The target is the molybdenum ABC transporter ATP-binding protein of Rhodospirillum rubrum.

Target sequence: MDDEGLPRFAGVVYDQEEGIDALVGDFVEGLLARKLRVGGLLQGREPDAEGVTRTVVRVIGKARRIVISQNLGRHSTACSIDSAAIAEAAVALRQALEERPALIVGNRFGHLELEGAGMSEEMLDILASGTPFLIPVARRFEEGWRRFTGDMGDLLDPRPAALTAWFEALAPVTA

Starting nanobody, numbered sequentially: EVQLVESGGGVVQPGGSLRLSCVASRIDISSHLMAWYRQTPGNQRDWLATIGSSGATLYADSVKGRFTVSRDNAKNTVYLQMNSLRPEDTALYYCRDLKNNYWGQGTLVTVSS

Here is the predicted structure of the unmutated complex.
Amino acid sequence: MDDEGLPRFAGVVYDQEEGIDALVGDFVEGLLARKLRVGGLLQGREPDAEGVTRTVVRVIGKARRIVISQNLGRHSTACSIDSAAIAEAAVALRQALEERPALIVGNRFGHLELEGAGMSEEMLDILASGTPFLIPVARRFEEGWRRFTGDMGDLLDPRPAALTAWFEALAPVTA
Amino acid sequence: EVQLVESGGGVVQPGGSLRLSCVASRIDISSHLMAWYRQTPGNQRDWLATIGSSGATLYADSVKGRFTVSRDNAKNTVYLQMNSLRPEDTALYYCRDLKNNYWGQGTLVTVSS
């Protein structure tokens, strides 16, 4: 990790779930179109065959989808979290780090990570590595993200220009 | 009763070293994120370092290169090795279990000229 004293990670702090996955997905697609290597996880929500909403993460650059939670039924706000799927996603994050991409994207910083569970260990490794890292953080988890990172890194508005400006400012790594 | 007990604080000259320990009792911290903080009178607690269960670490810029956090899960203990101490490092040092949000009682470090 480069110890120039500049953090190379950011949380994208959002208030509304609608649109955050498209924002991050479009940003990643823009980087891929520029031939930059991007790894990590993109989150989305989709109905199953019965119309019950489920949360899926896609491993960037791989033909792999992991269902990590789903609602417990029609007309329910309760969800089940698949612990084995979370572990599978964590392995994918670690593999992404080993590939040394230009950017790693985390799917979410949430309740599990705040408690030191979920993918928190993999995220710590990425933060310490100096590999650029970007992750959506719901407003309600912003304080926890600040604790997790020791109030380091950037907090970005959920806007394309903010993400682009952050990434372009990180460093002229090429040579 | 669940407790985190810090020890190893004391008085040291500038440029000196100290090793702090944080021993947990009545809770197994081997799978928990653990952190060190410090506090001077009249100020909020400042984060210093975090360590994961597998040894991943993250440091505040103010201590990077001088302080090293480590753990011994067999002893249910987290350490903070502090080198090249400065008068500005004088503070009450706390460990924290980030999973359960438990704090220790603190151990005092004084770096006196």

All structures and changes in binding described here were predicted by computation rather than observed.

## Design 1: positions 58 and 101

Leu58 to Phe in CDR2 and Asn101 to Asp in CDR3 greatly improved the modelled interface over the starting nanobody. Asn101 had lacked a steady partner, whereas Asp formed a salt bridge with the target's Arg147, plausibly offsetting the nearby positive charge of the binder's Arg96. Phe58 kept target Leu127 and Thr149 but exchanged Leu124 for Phe9 and Ala128. Both substitutions were carried forward in this new incumbent, their contributions unresolved.

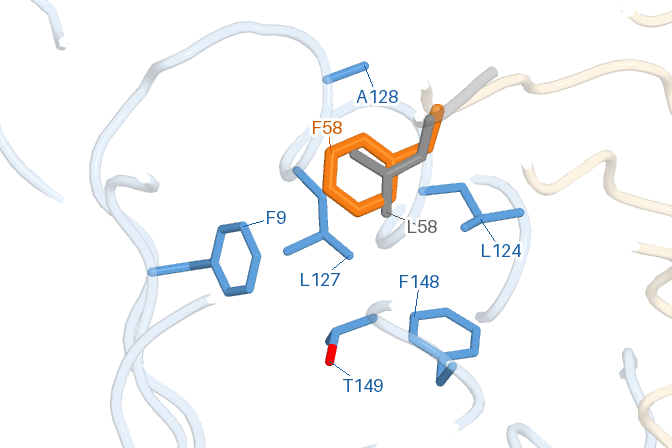
Leu58 to Phe, with the old side chain gray, the new one orange, and target residues including Phe9, Leu127 and Thr149 blue. Here and below, any dashes link polar atoms that lie close in one sampled model; the discussion ignores those that don't recur across predictions.

## Design 2: positions 54 and 56

With Ser54 to Thr and Ala56 to Leu, the design scored far below the incumbent. Both original CDR2 residues had hydrogen-bonded through the backbone to the target's Glu121, and Ala56 also rested on target Leu124. The variant could not be placed reliably, so crowding of this close-fitting loop is only a guess.

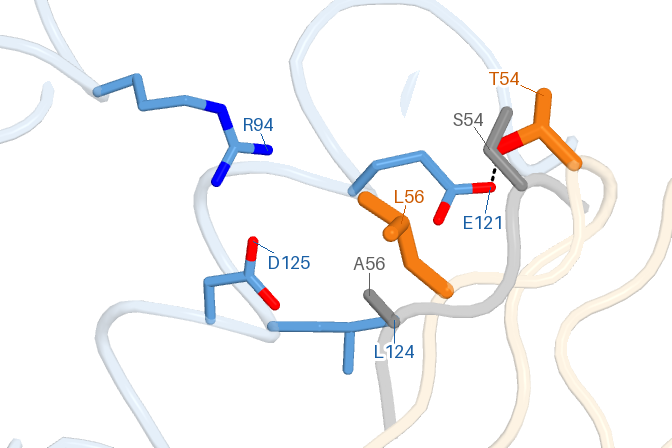
Ala56 to Leu and Ser54 to Thr near target Glu121, Leu124 and Asp125.

## Design 3: positions 31 and 54

Predicted affinity decreased sharply with Ser31 to Arg in CDR1 and Ser54 to Thr. Ser31 had only grazed the target's Glu115 and Gly116. Arginine might seem suited to a neighboring glutamate, but no dependable pose emerged, and Thr54 was again a suspect.

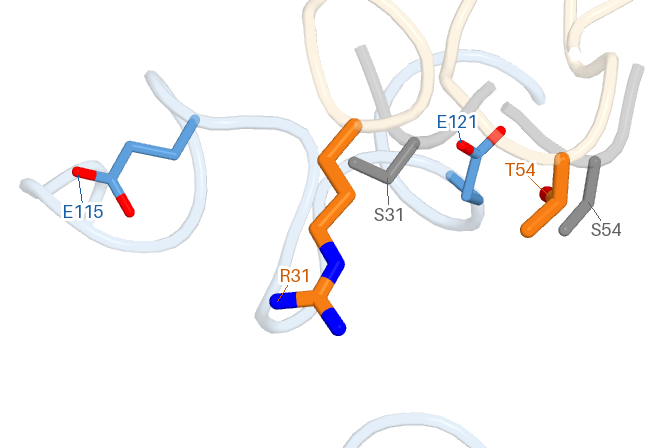
Ser54 to Thr and Ser31 to Arg with target Glu115 and Glu121.

## Design 4: positions 31, 33 and 54

Ser31 to Gln, Leu33 to Lys and Ser54 to Thr also scored far below the incumbent, leaving the binding mode uncertain. Leu33 in CDR1 had lain against target Gly116 and Phe148, where a charge would probably be costly to bury. Threonine's branching near the backbone may also have disturbed CDR2, although it was never tested alone.

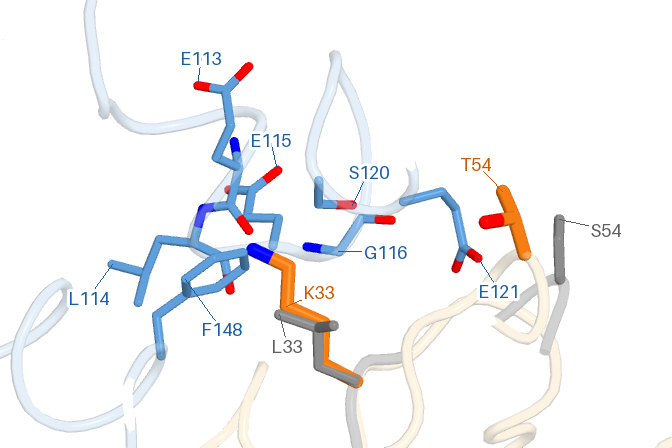
Leu33 to Lys and Ser54 to Thr, superposed on the earlier pose, near target Gly116, Glu121 and Phe148.

## Design 5: positions 50 and 55

The modelled interface deteriorated badly with Thr50 to Arg and Gly55 to Lys, both in CDR2. Thr50 had contacted the target's Leu124, while Gly55 merely brushed target Glu121. No convincing complex was obtained, but a long, charged arginine seemed ill-suited to that nonpolar neighbor.

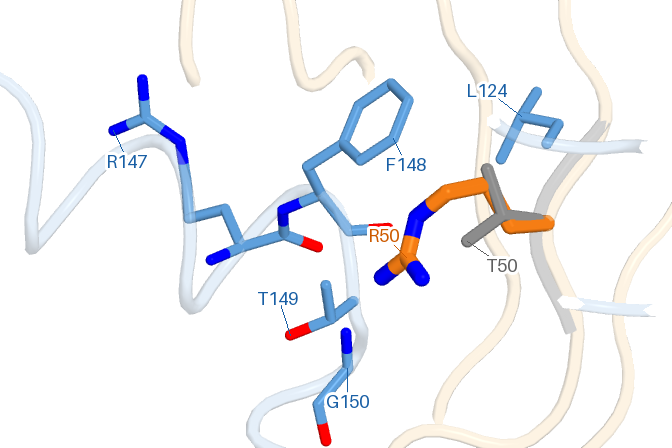
Thr50 to Arg, superposed on the earlier pose, beside target Leu124, Arg147 and Phe148.

## Design 6: positions 53, 54 and 58

Ser53 to Pro, Ser54 to Lys and Phe58 to Leu increased predicted affinity, and all three passed into the new incumbent. Pro53 gave up serine's hydrogen bonds to target Glu121 and settled against Gly116. Lys54 preserved the backbone bond to Glu121, and its charge may have complemented that acid, though no salt bridge appeared. The restored Leu58 lost target Phe9 but reached Leu124 and Met152, keeping Leu127, Ala128 and Thr149. This hydrophobic patch apparently did not require an aromatic ring.

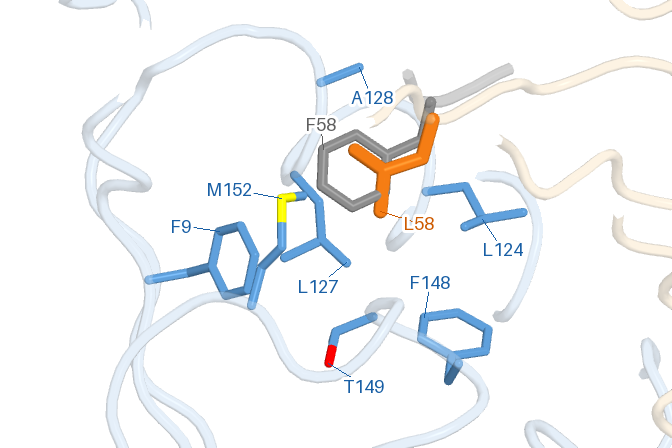
Phe58 to Leu among target Leu124, Leu127, Ala128, Thr149 and Met152.

## Design 7: positions 33 and 58

Leu33 to Phe with Leu58 to Tyr brought a large decrease in predicted affinity. The nanobody adopted a different pose: Phe33 left target Gly116 and Phe148 for Arg94, Gln95 and Glu98, while Tyr58 abandoned the hydrophobic patch and hydrogen-bonded to target Arg94 and Glu122. Perhaps the original site could not accommodate both rings together.

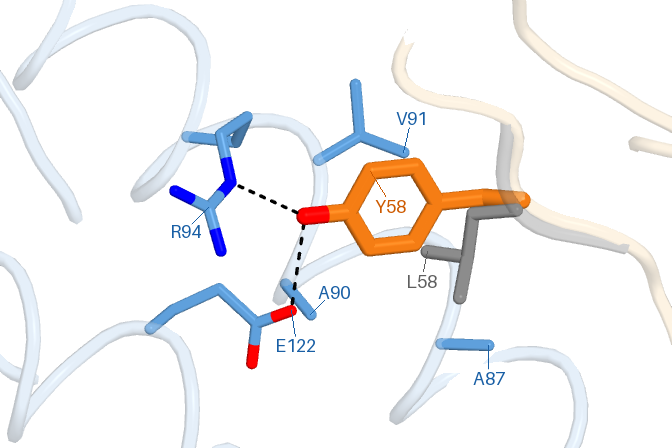
Leu58 to Tyr, with the earlier binder superposed on the variant's pose, near target Val91, Arg94 and Glu122.

## Design 8: positions 52, 53 and 57

A design combining Gly52 to Met, Pro53 to Arg and Thr57 to Leu scored far below the incumbent. Gly52 and Thr57 had skimmed the target's helix around Leu124, and Pro53 had sat on target Gly116. Three enlargements may have overfilled the space under CDR2, but there was no trustworthy pose to confirm it.

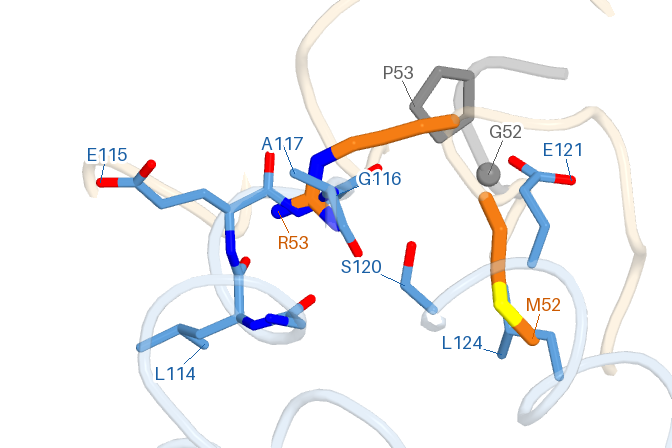
Pro53 to Arg and Gly52 to Met, superposed on the earlier pose, near target Gly116, Glu121 and Leu124.

## Design 9: positions 58 and 101

After Leu58 to Ile and Asp101 to Pro, the modelled interface deteriorated greatly. Ile58 retained only Leu127 and Met152 of the target's patch, suggesting that shape mattered as well as hydrophobicity. Proline could not replace the salt bridge to target Arg147, and the binder's Thr50 also lost target Leu124.

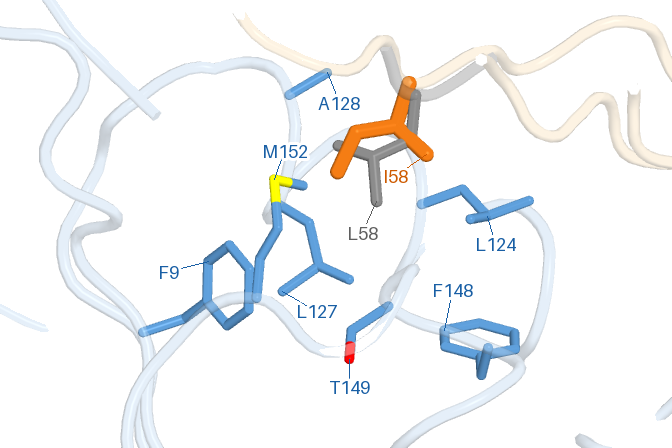
Leu58 to Ile with target Leu124, Leu127, Thr149 and Met152.

## Design 10: positions 99 and 101

Predicted affinity decreased steeply with Lys99 to His and Asp101 to Gln in CDR3. His99 still touched the target's Glu115, and Gln101 hydrogen-bonded to target Arg147 in place of the salt bridge. Both partners remained, so the likely cost was losing complementary charge at either or both.

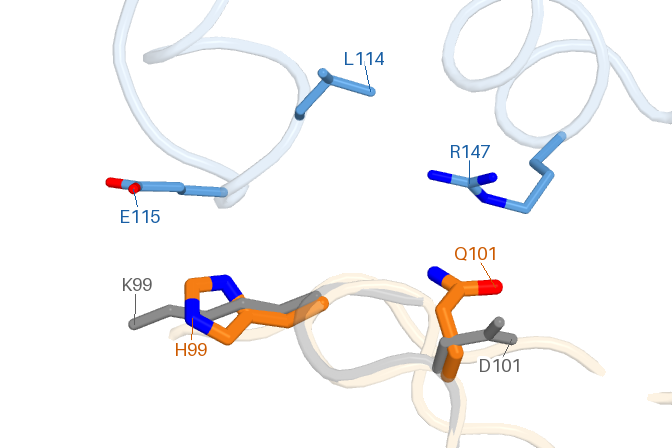
Lys99 to His and Asp101 to Gln beside target Glu115 and Arg147.

## Design 11: positions 50 and 98

Thr50 to Leu and Leu98 to Ile improved the modelled interface, and this design became the incumbent. Leu50 kept target Leu124 and extended to Phe148, plausibly filling nonpolar space that threonine could not reach. Ile98 in CDR3 packed against target Arg147, which leucine had scarcely touched. In the binder's framework, Trp47 gained a hydrogen bond to the Arg147 backbone, while Asp61 lost target Gly5.

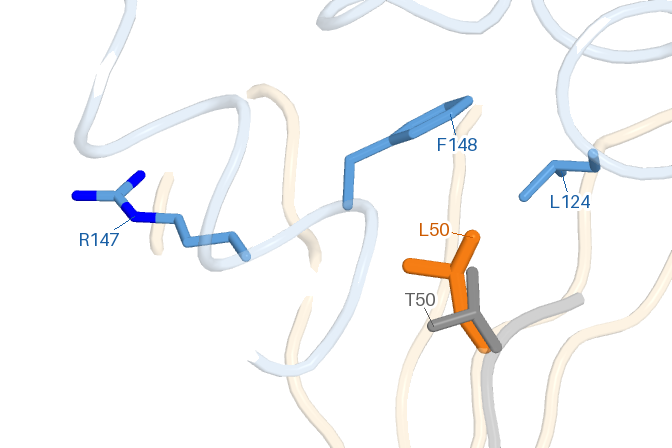
Thr50 to Leu with target Leu124, Arg147 and Phe148.

## Design 12: positions 33 and 101

Leu33 to Phe and Asp101 to Ala scored far below the incumbent. Phe33 kept target Gly116 and Phe148, trading Leu114 for Ser120 and Leu124, but the binder's Pro53 lost Gly116. Alanine forfeited the salt bridge to target Arg147. The ring could evidently fit at the original site, yet did not make up for the accompanying losses.

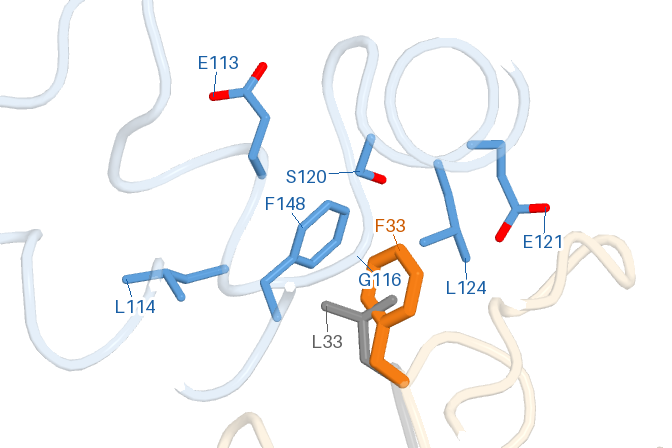
Leu33 to Phe near target Leu114, Gly116, Ser120, Leu124 and Phe148.

## Design 13: positions 50 and 55

A large deterioration of the modelled interface followed Leu50 to Gln and Gly55 to Asn. Gln50 hydrogen-bonded to the backbone of target Phe148 but let go of Leu124, while Asn55 stayed peripheral. The binder's Trp47 lost its hydrogen bond and its contact with target Thr149, and Ile98 slipped off target Arg147. The new polar bond seemed a poor exchange for that packing.

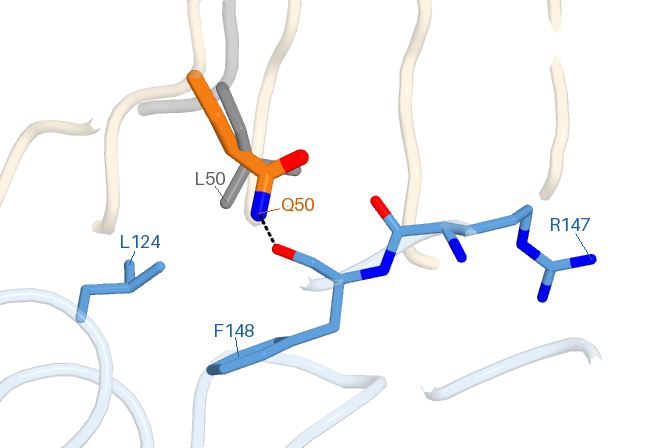
Leu50 to Gln with target Leu124, Arg147 and Phe148.

## Design 14: positions 31, 50 and 99

Ser31 to Asp, Leu50 to Tyr and Lys99 to Ile decreased predicted affinity greatly, and the complex could not be modelled with confidence. Tyrosine may have been too bulky for leucine's place against target Leu124 and Phe148. The other substitutions added an acid and removed a base near target Glu115, which could also have hurt.

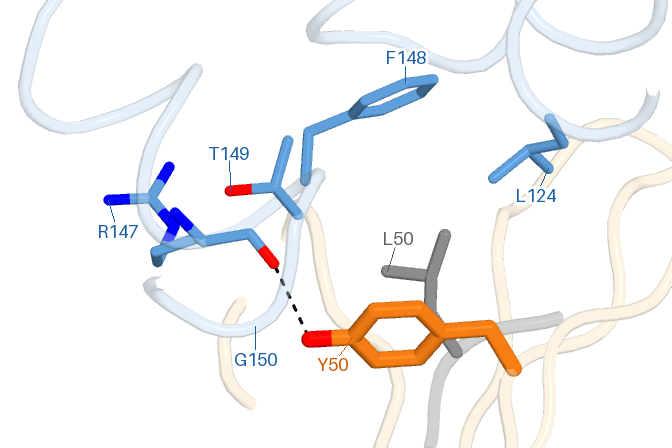
Leu50 to Tyr near target Leu124, Phe148 and Thr149.

## Design 15: positions 53 and 56

With Pro53 to Ser and Ala56 to Ser, predicted affinity was essentially unchanged, and the incumbent stayed. Ser53 exchanged packing on target Gly116 for a backbone hydrogen bond to Glu121. Ser56 kept alanine's contacts and added hydrogen bonds to target Glu121 and Asp125. These may only have repaid the cost of stripping water from the polar groups.

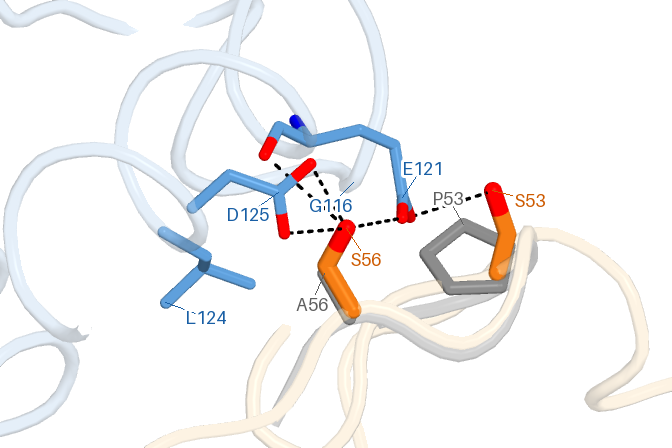
Ala56 to Ser and Pro53 to Ser with target Gly116, Glu121 and Asp125.

## Design 16: positions 55, 59 and 98

Gly55 to Lys, Tyr59 to Ser and Ile98 to Tyr scored about level with the incumbent and were not kept. The CDR2 positions 55 and 59 remained marginal to the interface. Tyr98 stayed against target Arg147 and hydrogen-bonded to its backbone, perhaps compensating for the loss of the binder's Arg96 contact and Asp101 salt bridge there.

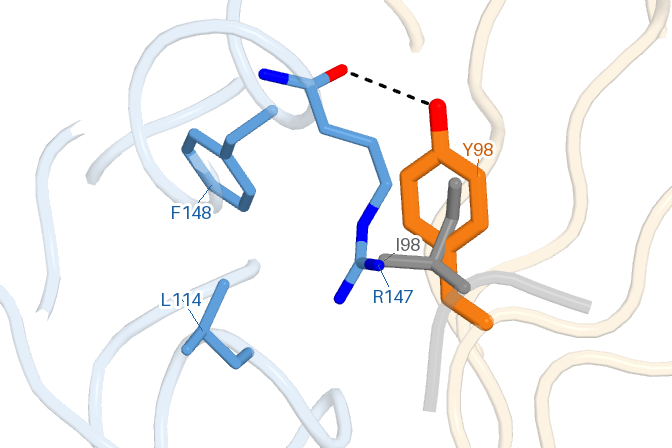
Ile98 to Tyr near target Leu114, Arg147 and Phe148.

## Design 17: positions 55 and 101

Gly55 to Lys with Asp101 to Gln scored below the incumbent. Lys55, like glycine, hardly reached target Glu121, while Gln101 again offered target Arg147 a neutral hydrogen bond instead of a salt bridge. Since Lys55 had been tolerated in the previous design, the missing negative charge was the likelier cause.

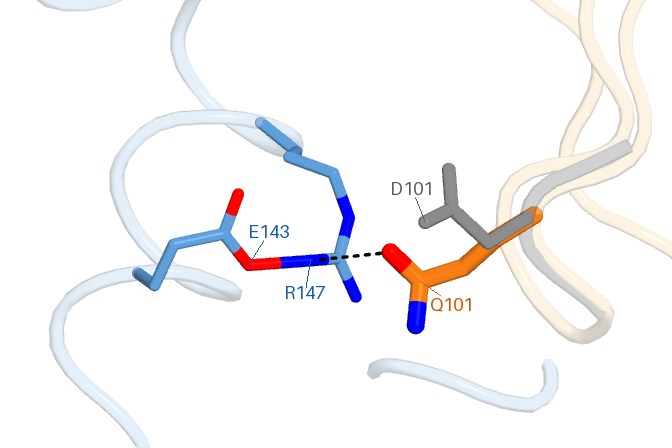
Asp101 to Gln with target Glu143 and Arg147.

## What the predictions favored

The best design was design 11, which scored far above the start and had a confidently modelled interface. It carried Thr50 to Leu, Ser53 to Pro, Ser54 to Lys, Leu98 to Ile and Asn101 to Asp.

Final sequence: EVQLVESGGGVVQPGGSLRLSCVASRIDISSHLMAWYRQTPGNQRDWLALIGPKGATLYADSVKGRFTVSRDNAKNTVYLQMNSLRPEDTALYYCRDIKNDYWGQGTLVTVSS

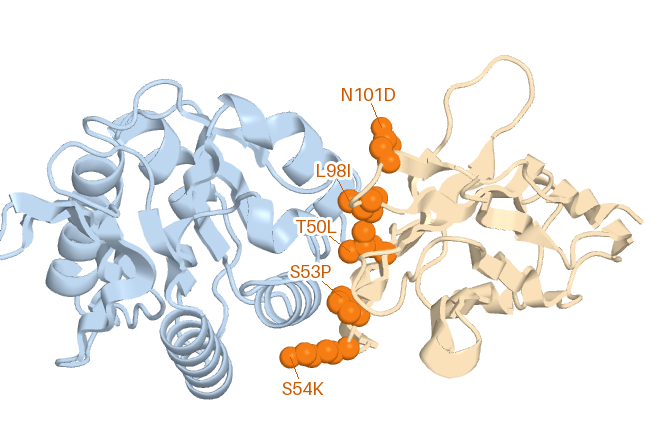
The final complex, with the target pale blue, the binder pale orange and side chains differing from the start as orange spheres.

Although substitutions were always tested in groups, the predictions favored leucines at binder positions 33, 50 and 58, covering the target's hydrophobic surface around Leu124, Leu127 and Phe148, with the binder's Trp47 alongside. In CDR2, they favored backbone hydrogen bonds from positions 54 and 56 to target Glu121, with Ser or Lys at 54, a small residue at 56, and Pro or Ser at 53. In CDR3, they favored Asp101 and Ile98 against target Arg147, and Lys99 beside target Glu115.

They disfavored designs with Thr54, Lys or Phe at 33, Arg, Gln or Tyr at 50, Ile or Tyr at 58, or several bulky additions to CDR2. Every design that replaced Asp101 scored lower, and extra hydrogen bonds did not reliably increase predicted affinity.